# Designing a nanobody against cytokinin riboside 5'-monophosphate phosphoribohydrolase

The target, cytokinin riboside 5'-monophosphate phosphoribohydrolase: MRRVCVFCGSSMGLSPVYAEAAAALGKLLAQRGIGLVYGGASVGTMGAVADAALAAGGEVIGVIPEALSSVEIAHGGLSELHVVADMHQRKAKMAALSDGFLALPGGAGTLEELFEVWTWAQLGLHGKPIGLVDVAGYYRGLVDFADHMVTEGFLGAGYRDLLLVDADVSALLDRFAEYEPPAPPKWS

The starting nanobody, numbered sequentially along its chain: EVQLVESGGGVVQPGGSLRLSCAASGSSIDLALLAWYRQAPGKQRELVALINMDGRTKSADSVKGRFTISRVNAKDTVYLQMNSLRPEDTALYYCYMLKADGGLPLEYWGQGTLVTVSS

All structures here are computed rather than measured, so read every effect on binding as a prediction.

## CDR2 and CDR1 at the target's loops

The first mutant is D54A. In the binder's CDR2, D54 rests against target H126 and K128, forms a salt bridge with K128 and hydrogen-bonds to the backbone of G127. D54A is expected to weaken binding greatly, and the mutant cannot be placed reliably on the target. Alanine offers neither a charge nor a side-chain hydrogen bond, so the edit probably removes an anchor.

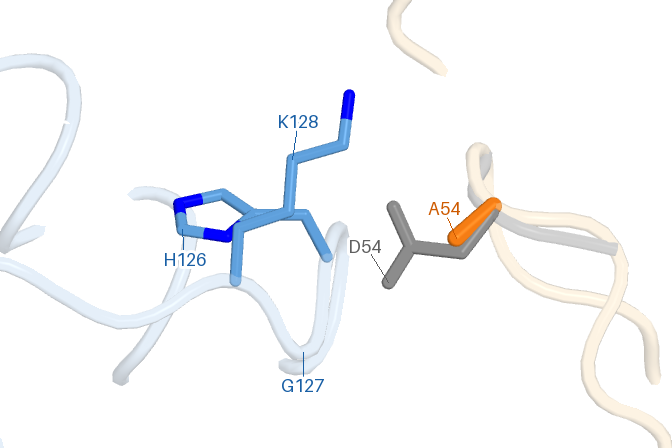
D54A laid onto the earlier pose, with the old side chain gray, the new one orange, and target H126, G127 and K128 blue. In every panel, a dashed line is a polar contact in that particular model; the discussion ignores those that don't recur across predictions.

A32P changes a CDR1 alanine that only grazes target L125. The predicted affinity trails far behind that of the best design so far, still the starting sequence, and no dependable pose emerges. Proline restricts the backbone and lacks an amide hydrogen, so it may distort the loop.

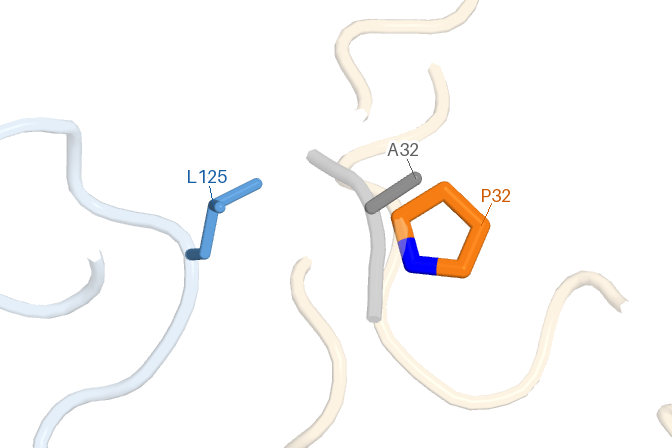
A32P beside target L125.

K58L replaces a CDR2 lysine lying against target W187. With this edit, the models show tighter binding. L58 keeps the W187 contact and reaches target P184, although binder A60 loses its hold on W187. Leucine plausibly suits these rings because it supplies a nonpolar surface without a charge to bury. K58L is carried forward.

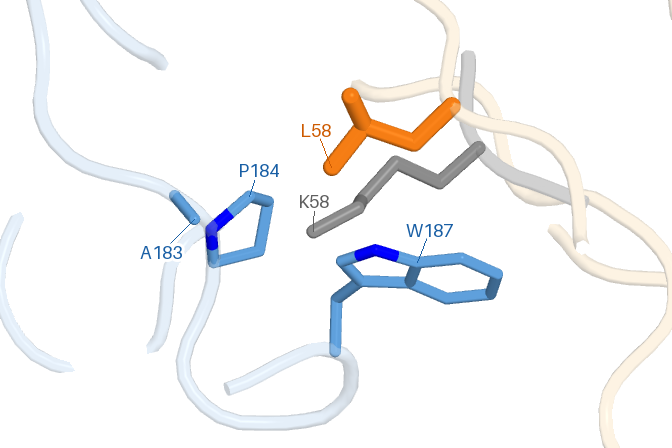
K58L with target A183, P184 and W187.

## CDR3 and CDR1 around target W120 and L125

K99G removes a CDR3 side chain that just brushes target L125. The predicted result is a large regression from the best design so far, with no trustworthy pose. So faint a contact hardly explains this; glycine may leave the loop too flexible to hold its shape.

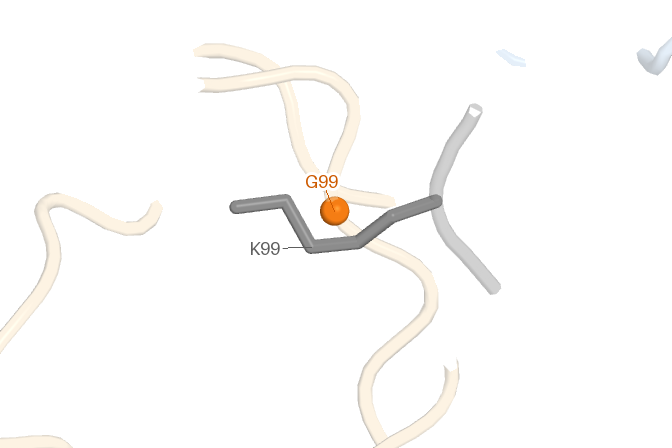
K99G, with no target residue close enough to draw.

The next mutant combines L98F, K99E and P105R in CDR3. Binder L98 sits against target L125, while K99 skims L125 and P105 skims target L123. Together the edits are expected to weaken binding. F98 reaches target L123, L125 and W187, R105 leans on L123, and E99 makes no lasting contact. Binder L58 also meets target K186, and binder A100 and D101 gain hydrogen bonds to target W120 and H88, respectively. More contacts need not mean a better design, and no single edit can be blamed here.

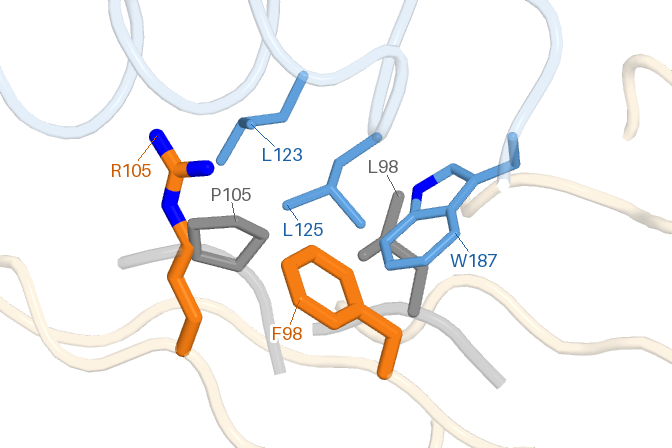
L98F and P105R with target L123, L125 and W187.

L31V shortens a CDR1 leucine nestled against target A92 and W120. Its predicted affinity exceeds that of the best design so far. V31 touches the same residues, so the contacts do not explain the gain, though a smaller, less flexible side chain may fit this helical surface more easily. L31V is kept alongside K58L.

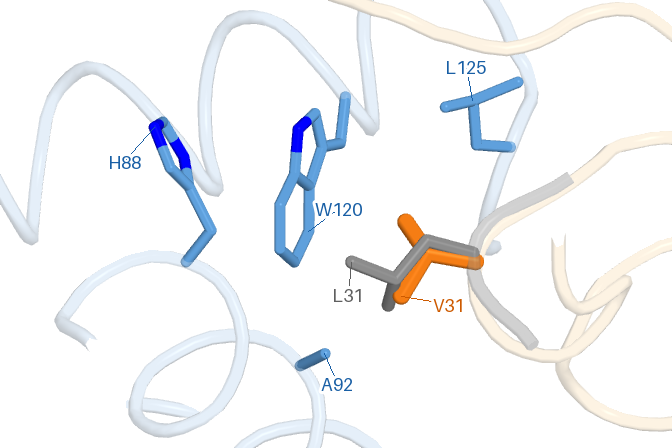
L31V with target H88, A92, W120 and L125.

K99M returns to the CDR3 lysine at the fringe of target L125. If we introduce it, predicted binding holds about steady. M99 touches L125 just as lightly. Given the glycine result, a substantial side chain seems to matter more here than a positive charge. The edit is not adopted at this point.

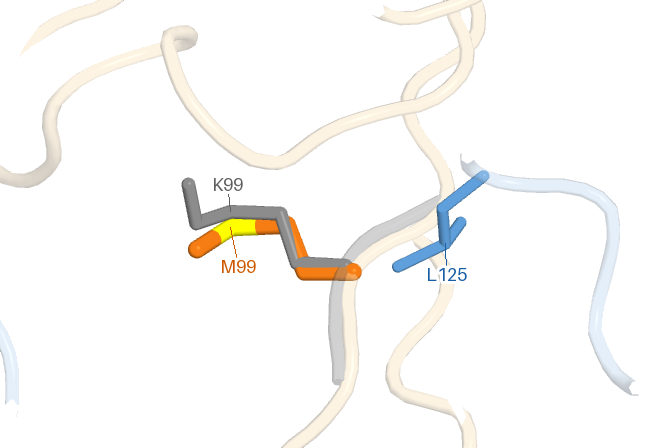
K99M beside target L125.

Another mutant joins D54Q, L98W and A100V. Binder D54 holds the target's H126–K128 stretch, L98 contacts target L125, and A100 lightly touches target W120, L123 and L125. This is a large predicted step down from the best design so far, and the pose becomes uncertain. Glutamine cannot form the salt bridge, and the two larger CDR3 residues may crowd the interface, but their effects cannot be separated.

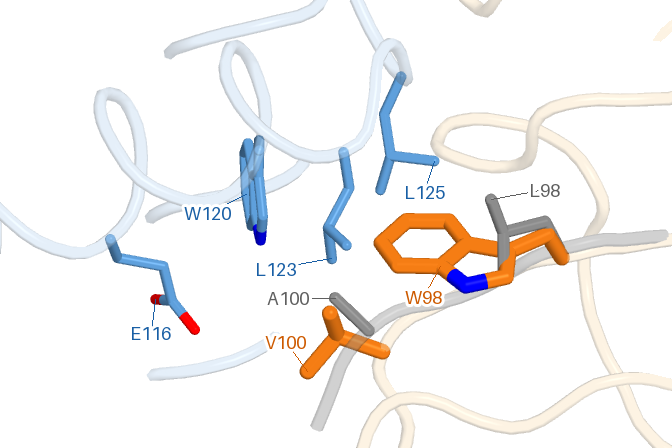
L98W and A100V laid onto the earlier pose, with target E116, W120, L123 and L125.

L33Y enlarges a CDR1 leucine in marginal contact with target G124, L125 and K186. The edit is expected to weaken binding sharply. Y33 presses on L125, and binder L58 registers a contact with target P184. These contacts do not account for the loss; the rigid ring may be too bulky between the target's loop and its terminal segment.

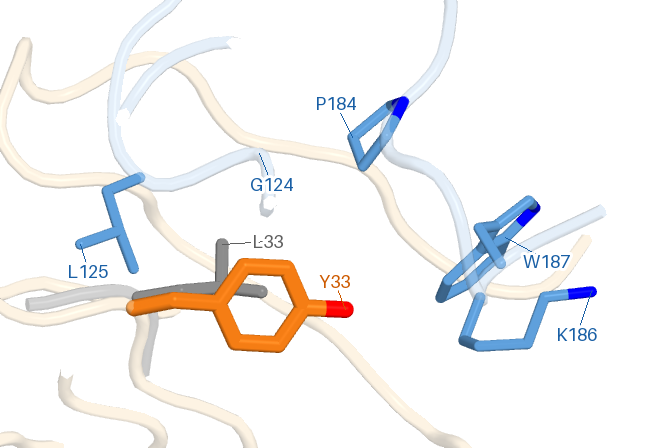
L33Y with target G124, L125, P184, K186 and W187.

## CDR2 and its surroundings

G55R, T57A and K99M come together in one mutant. Binder G55 and T57, in CDR2, have no persistent target contact, and K99 grazes target L125. The computed affinity surpasses that of the best design so far. R55 and A57 still make no regular contact, while M99 brushes target L123 as well as L125, which explains little. K99M alone was about neutral, suggesting a role for the CDR2 edits or the combination, perhaps through loop shape. All three are carried forward.

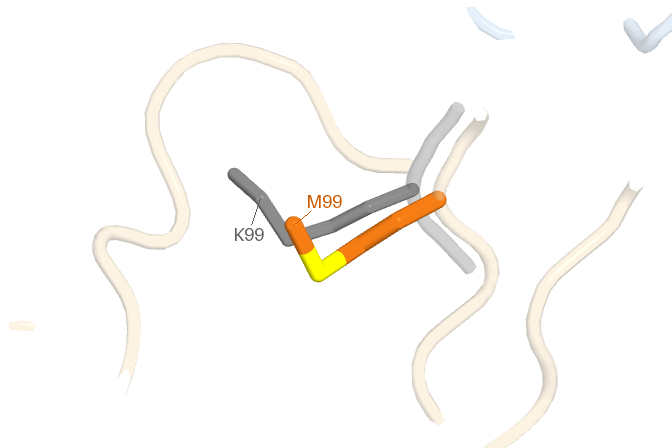
K99M, with no target residue near enough to be shown.

N52L alters a CDR2 asparagine that lightly borders the target loop from G124 to G127. With leucine here, the models show much looser binding. L52 lies against target L125, H126 and P184, binder R56 hydrogen-bonds to the backbone of target P182, and binder L58 meets P184. However, binder D54 loses both its H126 contact and its K128 salt bridge, and binder L33 leaves target K186. The small polar asparagine probably helps position D54, a role that extra nonpolar contact does not replace.

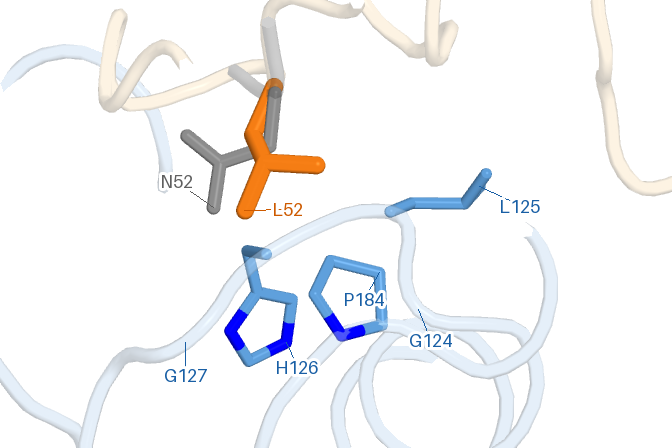
N52L with target G124, L125, H126, G127 and P184.

S59G trims a CDR2 serine at the edge of target W187. The prediction is essentially no change from the best design so far. G59 stays in faint contact with W187, so the hydroxyl appears dispensable. The design keeps S59.

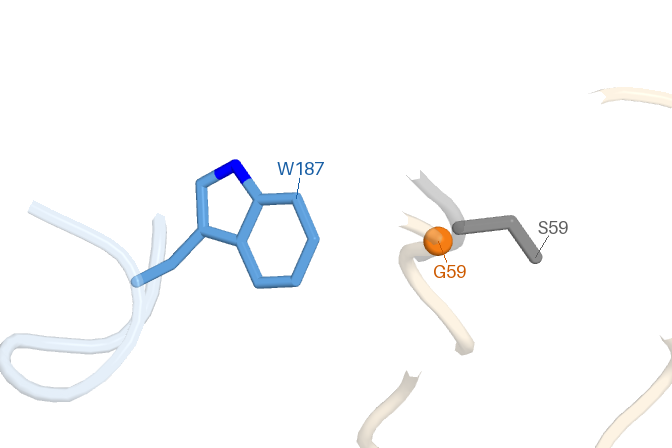
S59G beside target W187.

The next mutant pairs S59G with L50W and D54R. Binder S59 skims target W187, L50 rests on target P184 and W187, and D54 grips target H126, G127 and K128. The set is expected to weaken binding severely, and it yields no credible pose. Since S59G alone was about neutral, suspicion falls on the other two. Arginine would put a positive charge beside K128, and tryptophan may overfill the space leucine occupied.

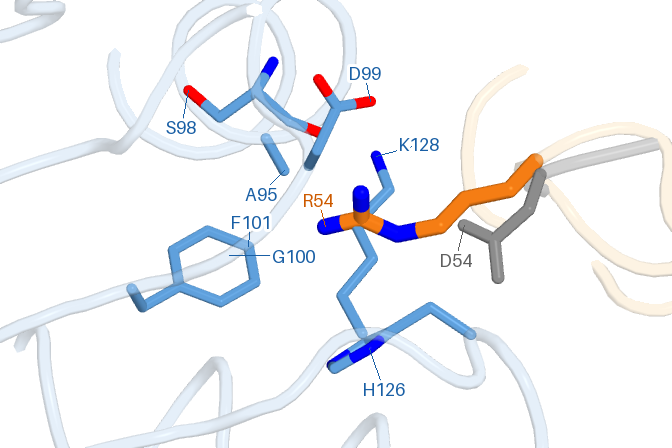
D54R laid onto the earlier pose, with target residues including D99, H126 and K128.

## The hydrophobic contacts of CDR3 and CDR1

L98I swaps the CDR3 leucine against target L125 for its isomer. The predicted affinity falls short of that of the best design so far. I98 still contacts L125, so shape is the likelier cause: isoleucine branches closer to the backbone and may sit less comfortably.

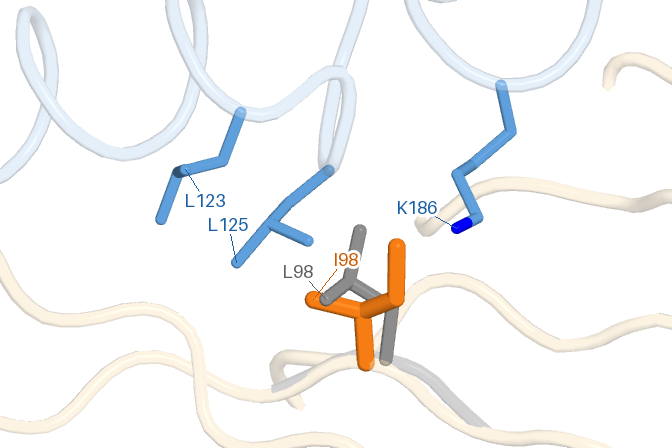
L98I with target L123, L125 and K186.

L98P edits the same binder leucine, again at its contact with target L125. If we introduce proline, the models show far looser binding and no reliable pose. The ring probably shortens the reach toward L125 and disturbs the backbone at the base of CDR3.

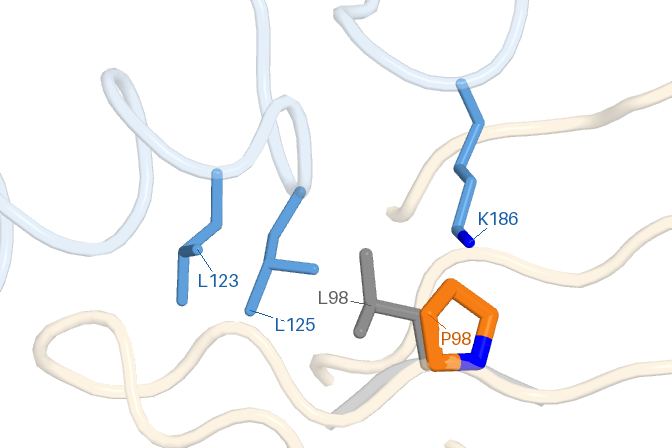
L98P laid onto the earlier pose, with target L123, L125 and K186.

V31D, L58Y and D101R span all three CDRs. Binder V31 lies against target A92 and W120, L58 against target W187, and D101 has no stable contact. The mutant is a large predicted regression from the best design so far. D31 keeps valine's partners and hydrogen-bonds to target H88, which R101 also touches and hydrogen-bonds to. Y58 covers target P184 and W187, while binder L33 loses target K186. Burying aspartate on a nonpolar patch may cost more than the new bonds return, but none of these edits is tested alone.

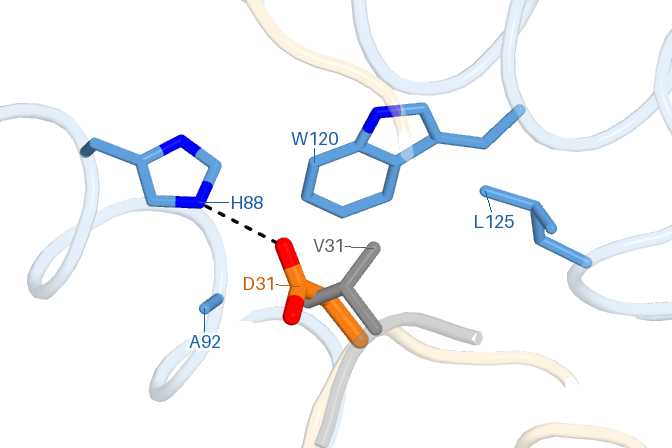
V31D with target H88, A92, W120 and L125.

## The whole interface

The best design overall carries L31V, G55R, T57A, K58L and K99M. It is predicted to bind far better than the starting nanobody, with a confidently modelled interface.

Its sequence: EVQLVESGGGVVQPGGSLRLSCAASGSSIDVALLAWYRQAPGKQRELVALINMDRRALSADSVKGRFTISRVNAKDTVYLQMNSLRPEDTALYYCYMLMADGGLPLEYWGQGTLVTVSS

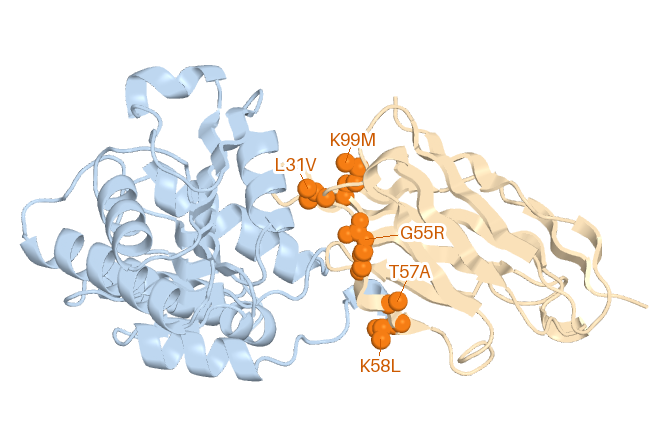
The final complex, with the target pale blue, the binder pale orange and the side chains that differ from the start as orange spheres.

At the target's L125–K128 loop, the predictions favor an aspartate at binder position 54, reaching the G127 backbone and K128, with a small polar N52 nearby. Binder M53 adds a backbone-to-backbone hydrogen bond with target L125 and contacts target W120, L125 and H126.

Around this anchor, the models prefer modest aliphatic side chains: binder V31 against target A92 and W120, L33 and L98 against target L125, and L58 against target W187. Binder L47 and L50 also cover W187, P105 meets target L123, R56 meets target P181, and Y96 and E107 hold target K186 through a hydrogen bond and a salt bridge. These positions were never varied alone, so their ideal residues remain unknown.

The predictions argue against losing the charge at binder position 54, and against proline at 32 or 98, isoleucine at 98, glycine at 99, tyrosine at 33 and leucine at 52. They favor a close fit that preserves the loop anchor over additional contacts that disturb it.